Tuning a nanobody against p53 and DNA damage-regulated protein 1

The target was p53 and DNA damage-regulated protein 1 from Anthozoa, and the sequence used may represent a single domain. The site combined a helical surface with neighbouring strands.

Target sequence: MADRLASQTLQKFAELEELAQEIMEDKQQIVELDRQRNTNREALRMLKKEDKSGNNGASSSKPWVCFGNMFIKLPNGNVQAMLQQDQKNLDEEVSRLRKELKPKVSKLHELEGLPEVKGFDLTALTKDDLQSLEP

Starting nanobody: QVQLVESGGGLVQPGGSLRLSCAASGFTISNGEMNWYRQVPGQGLEWVTSINTGGGTYYADSVKGRFTVSRDNPKSTVSLQMNSLKPEDTGVYYCMAPLGGYPFVAHWGQGTQVTVSS

The predicted pose of the binder on its target:
């Protein structure tokens, strides 16, 4: 009896810890994807401005694009199209992660409220952690 | 209006030091890796050093131990401290900021001349 209850309690703490780790990893991924979205937005703004200020002449301008360790000059319009597609992919991935993250946070709160876990001084997600998950 | 402006170049004797600065405007430098390249006379463009978003630094073998890169994200600047300069370090030094994801657009500054000569 006591040995089985101790094992069940350890399993619940293991589940709680694993879920908390997943939440933190997903949160870190969202931050990274947001950073990438921001720099894509800046690149697109720069490329669109170069198109406008160089009517006809600057339309021949070819930004340097990096692939791995190689720099290649590509037409401005092609680079914009590549970045716009990447932005769409990033938007979709951030949206997916946020949708998947909400039930994980709800499940974590459920696990923290279980009798096996109550009465322990656990450090759960903070107000700041929860606010960073809100859109 | 993305802009990178290098400064701090000049003429220095072998063994001397210089500190280069790269001032960025029109974009957020904290979002990306910042890089220094150099153009040595008669040679191609050479990577010198990088500093990633977390502050990790990487150096070409030819400058390791002599050069130190740093970034000040609130001031939108990247600095390159160059110590124990050699004539082989002579060249035009460029700051480069990657914009966008993978692949990324390499945005270059105008460069600053460093001359190491007795």
């Amino acid at each position: 009896m006591a040995d089985r209850l101790a094992s069940q309690t350890l399993q619940k703490f293991a589940e709680l810890e694993e879920l908390a780790q997943e939440i933190m990893e997903d949160k870190q991924q969202i931050v990274e994807l947001d950073r990438q979205r921001n720099t894509n937005r800046e690149a697109l703004r720069m490329l669109k401005k170069e198109d406008k200020s160089g009517n006809n002449g600057a339309s021949s301008s070819k930004p340097w694009v990096c692939f791995g360790n190689m720099f290649i000059k590509l037409p401005n319009g092609n680079v914009q199209a590549m970045l716009q597609q990447d932005q769409k992919n990033l938007d979709e991935e951030v949206s997916r992660l946020r949708k998947e993250l909400k039930p994980k946070v709800s499940k974590l709160h459920e696990l923290e409220g279980l009798p096996e876990v109550k009465g322990f001084d656990l450090t759960a997600l903070t107000k700041d952690d929860l606010q960073s998950l809100e859109p | 209006q993305v802009q990178l402006v290098e400064s701090g170049g000049g003429l220095v004797q072998p063994g001397g030091s210089l500190r280069l600065s790269c001032a960025a405007s029109g974009f957020t430098i904290s979002n990306g890796e910042m890089n220094w390249y150099r153009q040595v006379p008669g040679q191609g463009l050479e990577w010198v050093t990088s500093i990633n978003t977390g502050g990790g630094t990487y150096y070409a073998d030819s400058v390791k131990g002599r050069f130190t890169v740093s970034r000040d994200n609130p001031k939108s600047t990247v600095s390159l401290q160059m110590n124990s300069l050699k004539p082989e370090d002579t060249g035009v030094y460029y700051c480069m900021a990657p914009l966008g994801g993978y692949p990324f657009v390499a945005h270059w500054g105008q460069g600053t001349q460093v001359t190491v000569s007795s």

All structures were computed, and every verdict on binding is a prediction from a modelled interface, not a measurement. Numbering runs sequentially along each chain rather than by an antibody scheme, and residues belong to the binder unless labelled as the target's.

In the starting model, CDR1 lay along a helix, with F27 and T28 at target E42 and N31 at target R35. In CDR3, L99 rested on target A43 and M46, and P103 on target V65, F67 and M82. The backbones of G100 and G101 hydrogen-bonded to target T39 and N40, while those of F104 and A106 paired with the target strand at C66 and W64. Y37, M96, A106 and W108 gathered around target F71. This design was the first baseline, and a variant replaced the baseline only by improving on it.

F104H, in CDR3, was predicted to be beneficial. Like phenylalanine, histidine packed against target C66 and kept the backbone hydrogen bond to it. Nearby, P103 gained contact with target L83, and A106 with target W64. The smaller, more polar ring may have let the loop settle differently. H104 was carried forward.

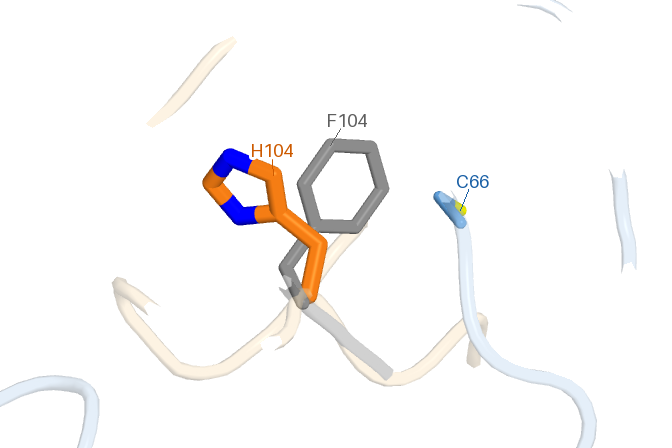
F104H beside target C66, with the old side chain in gray, the new one in orange and the target in blue. Throughout, dashed lines are the polar contacts of just the one model drawn; only those that persist from model to model count as bonds in the text.

F27D/P103G/A106G was strongly disfavored by the calculation. The nanobody could not be placed reliably, so its new contacts were unknown. In the baseline, F27 had leaned on target E42, P103 on target V65, M82 and L83, and A106 on target W64 and F71. Putting an acid beside a glutamate while removing nonpolar side chains could explain the result, but the effects cannot be separated.

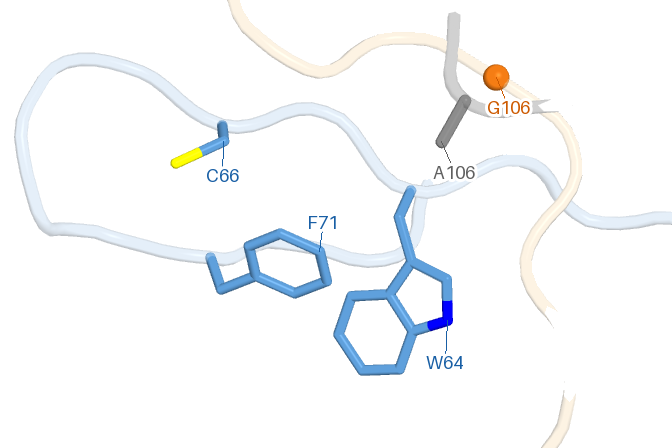
A106G with target W64, C66 and F71.

With F27E/G32W/P103E, the modelled interface deteriorated sharply, and no dependable pose emerged. G32 in CDR1 had only grazed target R35, and tryptophan may not have fitted there. The glutamates would also have put negative charge beside target E42 and against the nonpolar patch around target M82.

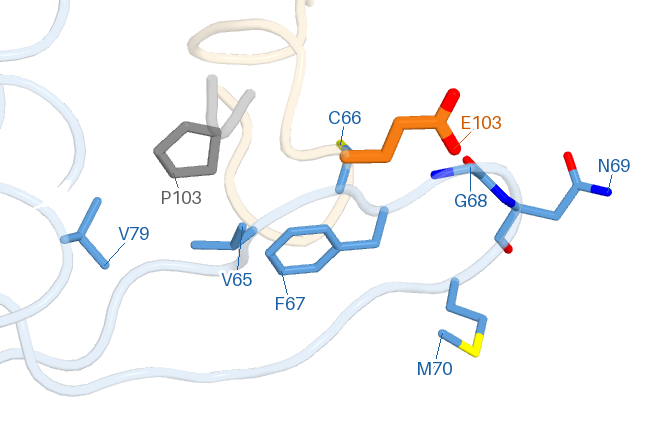
P103E laid onto the baseline's pose, near target V65, F67 and V79.

N31F, in CDR1, was predicted to be deleterious. Phenylalanine preserved both the packing and the backbone hydrogen bond with target R35. However, T28 lost its hydrogen bonds to target E42, and V105 lost contact with target M46. The bulky ring probably shifted other parts of the binder, a reason to look beyond the substituted residue.

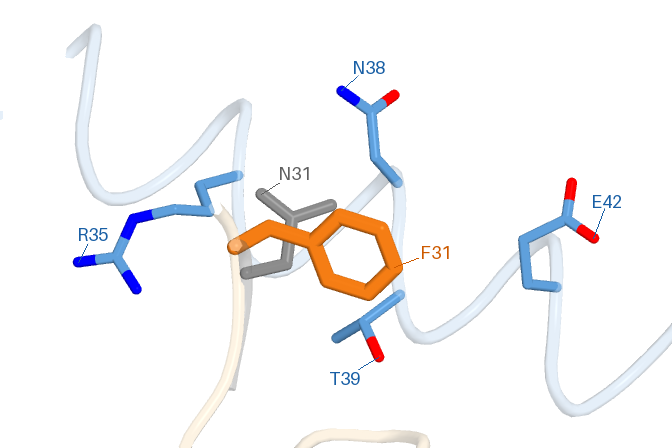
N31F with target R35, N38, T39 and E42.

F27Y/Y102R/P103Y came out neutral in the calculation. Y102 in CDR3 had hardly met the target, whereas R102 lay against target D86 and made a backbone hydrogen bond to it. Y103 kept target M82 but traded target V65 and L83 for D86. Meanwhile, Y27 and T28 disengaged from target E42, and framework V2 from target M46. Gains and losses may have cancelled, and the baseline stayed.

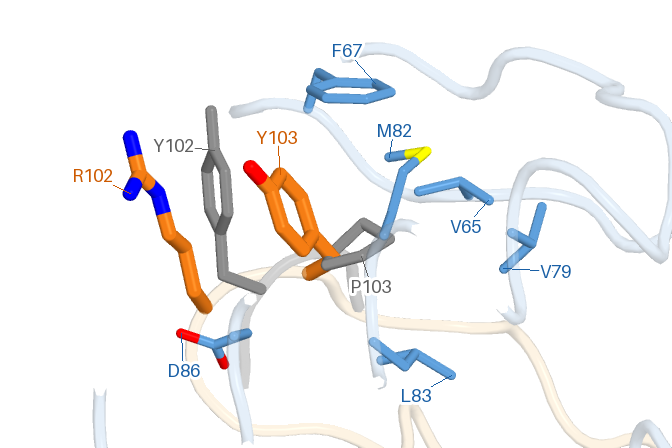
Y102R/P103Y near target V65, M82, L83 and D86.

F27L/G32N/P103I was favored by the calculation. Leucine kept the packing on target E42, and N32 hydrogen-bonded to target T39 and E42 where glycine had offered no side chain. I103 retained target M82, though not proline's other partners, and T28 gave up its side-chain bond to target E42. The new polar contacts are a plausible source of the gain, although G32N was not tested alone. All three substitutions joined H104 in the baseline.

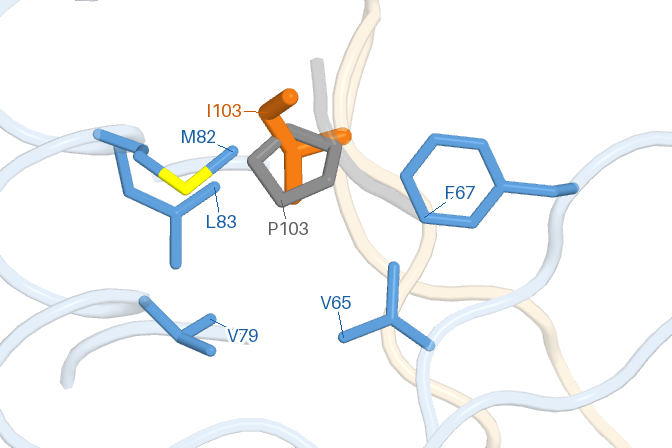
P103I with target V65, M82 and L83.

G100Y/Y102W/I103R was predicted to be highly deleterious, leaving no trustworthy pose. G100 had bonded backbone to backbone with target T39, an approach that probably leaves little room for a ring. Tryptophan enlarged a residue that only skimmed target Q36 and D86, and arginine brought charge to a position that had packed on target M82.

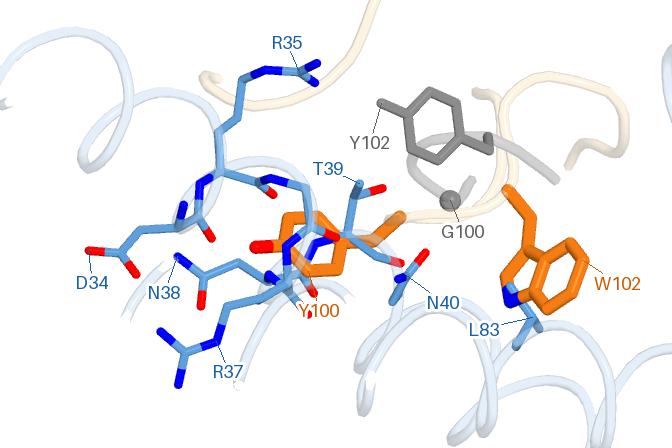
G100Y/Y102W laid onto the baseline's pose, near target Q36, T39 and N40.

N32F/I103Y made the modelled interface deteriorate greatly. F32 rested on target T39 but could not supply asparagine's hydrogen bonds. Along CDR1, G26 lost its backbone bond to target R45, and L27 and T28 lost target E42. Y103 kept target M82 and reached target D86, to which Y102 gained a backbone bond, but this apparently could not offset the loosening of CDR1.

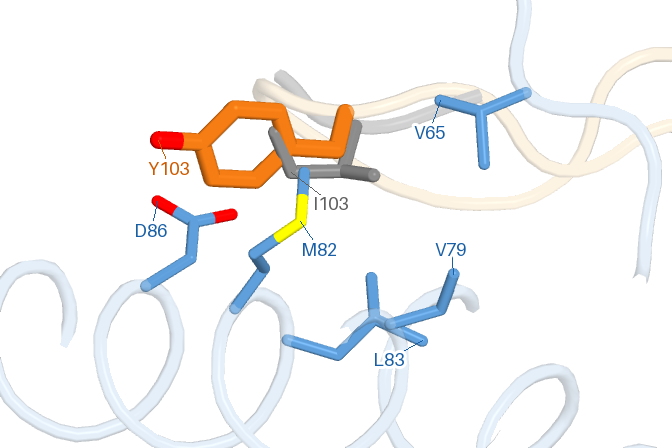
I103Y beside target M82, L83 and D86.

L27V/G101D/I103V was heavily disfavored by the calculation. The shorter V27 had no stable contact, and N31 lost its backbone bond to target R35. D101 pressed against target Q36 and no longer made glycine's backbone bond to target N40. Since V103 still touched target M82 and added target V65, the other substitutions seem the likelier causes.

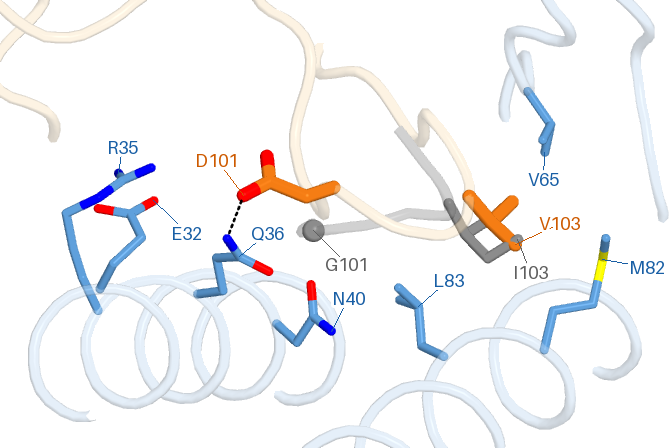
G101D/I103V with target Q36, N40, V65 and M82.

For L27Y/T28E/Y102G, the predicted effect was strongly deleterious. Neither Y27 nor E28 held on to the target, and the glutamate may have been repelled by target E42. The hydrogen bonds from G26, N31 and N32 to target R45, R35 and T39, respectively, also disappeared. A backbone bond from G102 to target D86 and new packing of W108 on target W64 seemed poor compensation.

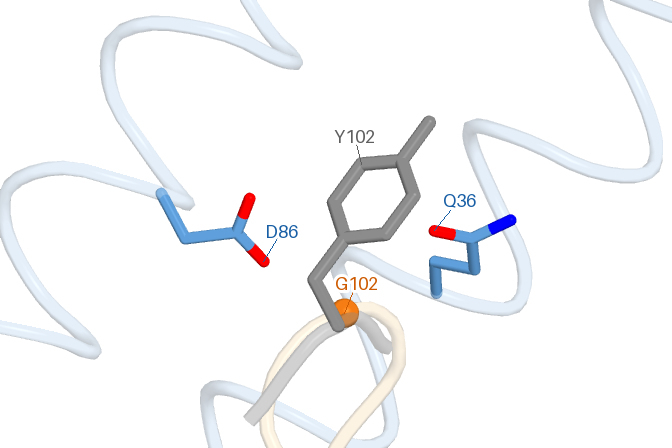
Y102G near target Q36 and D86.

T28V, in CDR1, was predicted to be neutral. Valine resembles threonine in shape and kept the backbone hydrogen bond to target E42, while framework Q1 gained a bond to target K49. The threonine hydroxyl therefore appeared dispensable in this baseline, which remained unchanged.

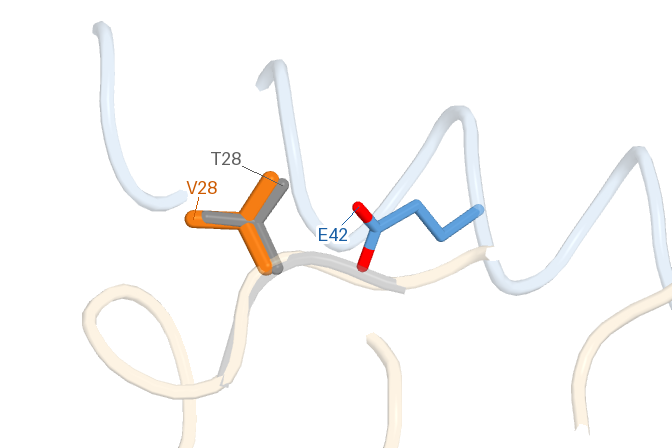
T28V beside target E42.

With P98V/Y102R, both in CDR3, the modelled interface improved. Where tyrosine had only brushed target Q36 and D86, the long, positively charged arginine hydrogen-bonded to the former and packed against the latter, forming a salt bridge. Position 98 stayed at the fringe, moving from target C66 toward target T39, and V105 lost contact with target L47. Arginine offers the clearer explanation, but it had formed no salt bridge in F27Y/Y102R/P103Y, so its surroundings, possibly including V98, may have mattered. Both substitutions entered the baseline.

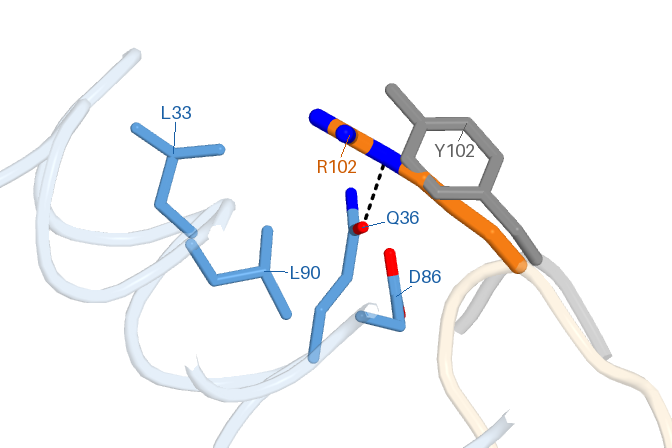
Y102R with target L33, Q36, D86 and L90.

G100T/R102E was strongly disfavored by the calculation and gave no reliable placement. Threonine added a branched side chain at the close approach to target T39. Glutamate reversed the charge that had paired with target D86. Either change could have been disruptive.

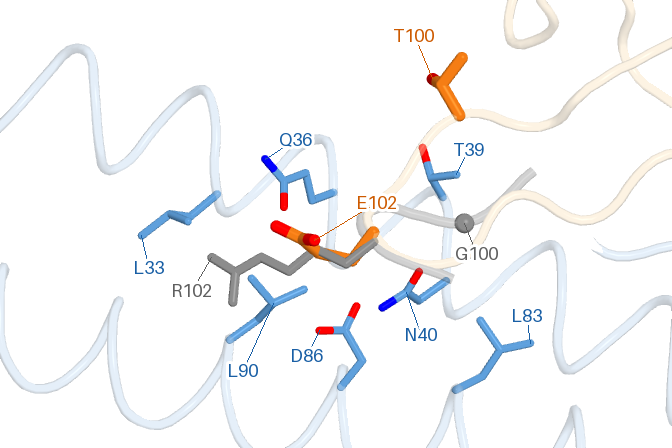
G100T/R102E near target Q36, T39, N40 and D86.

N31D/N32D left the modelled interface about as favorable as before. D31 kept its contacts with target R35 and added packing on target N38, D32 kept the hydrogen bond to target T39, and I103 gained contact with target D86. Both aspartates sat near the like charge of target E42, which may have offset the gains. Neither was carried forward.

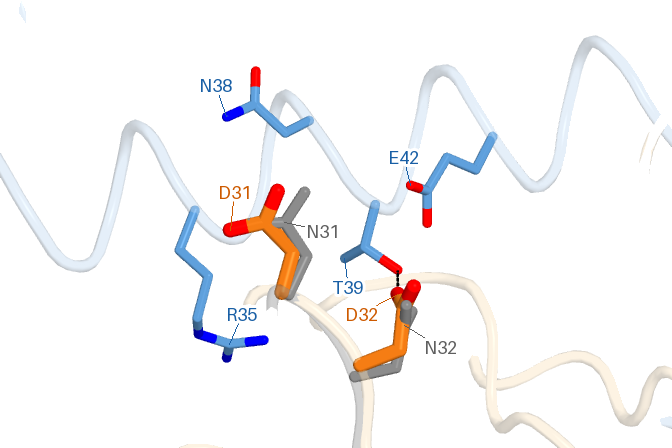
N31D/N32D with target R35, N38, T39 and E42.

G100Y, made alone, was predicted to be severely deleterious. Glycine had held the backbone against target T39, and with tyrosine no credible pose was found. This substitution was thus sufficient to disrupt the model, presumably through crowding or because the loop needs a conformation that glycine adopts easily.

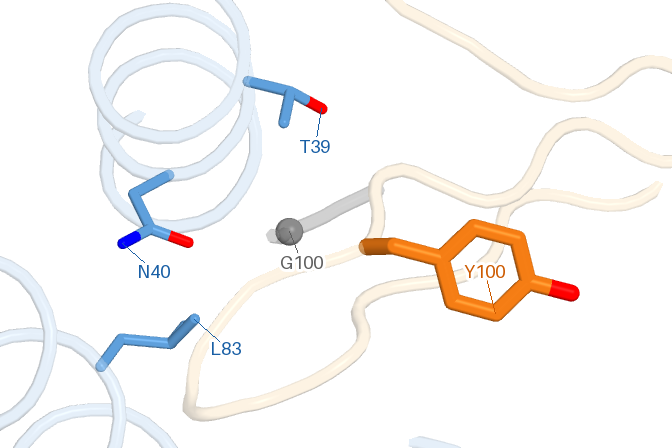
G100Y laid onto the baseline's pose, near target T39, N40 and L83.

The best design was the baseline carrying F27L/G32N/P98V/Y102R/P103I/F104H. The calculation favored it greatly over the start and predicted its interface with confidence.

Final sequence: QVQLVESGGGLVQPGGSLRLSCAASGLTISNNEMNWYRQVPGQGLEWVTSINTGGGTYYADSVKGRFTVSRDNPKSTVSLQMNSLKPEDTGVYYCMAVLGGRIHVAHWGQGTQVTVSS

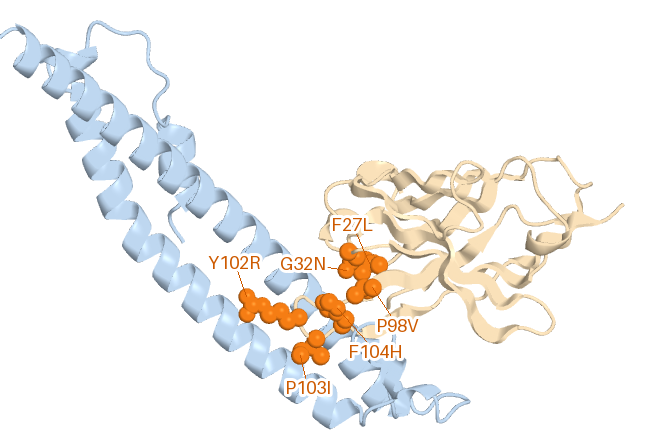
The whole final complex, with the target in pale blue, the binder in pale orange and the side chains that differ from the start as orange spheres.

The predictions favor a binder that anchors its CDR3 backbone to the target, with glycines at 100 and 101 against target T39 and N40, and positions 104 and 106 paired with the target strand at C66 and W64. Histidine is preferred to phenylalanine at 104. Around these anchors they favor nonpolar packing, with isoleucine at 103 on target M82 and L83, and an arginine at 102 that reaches target Q36 and D86. L99 on target A43 and M46, and Y37, M96 and W108 on target F71, also carry the modelled interface, though none was varied. In CDR1, the predictions favor leucine at 27 against target E42, a backbone bond from 28 to that same residue, and small polar side chains at 31 and 32 beside target R35 and T39.

The clearest things to avoid are tyrosine at 100 and, less severely, phenylalanine at 31, since each was disfavored on its own. The predictions also argue against aromatic rings at 32, acids at 27, 28, 101 or 102, and glycine or a charge at 103. These warnings, like the preferences at 27, 32, 102 and 103, are less certain because they rest on variants with several substitutions.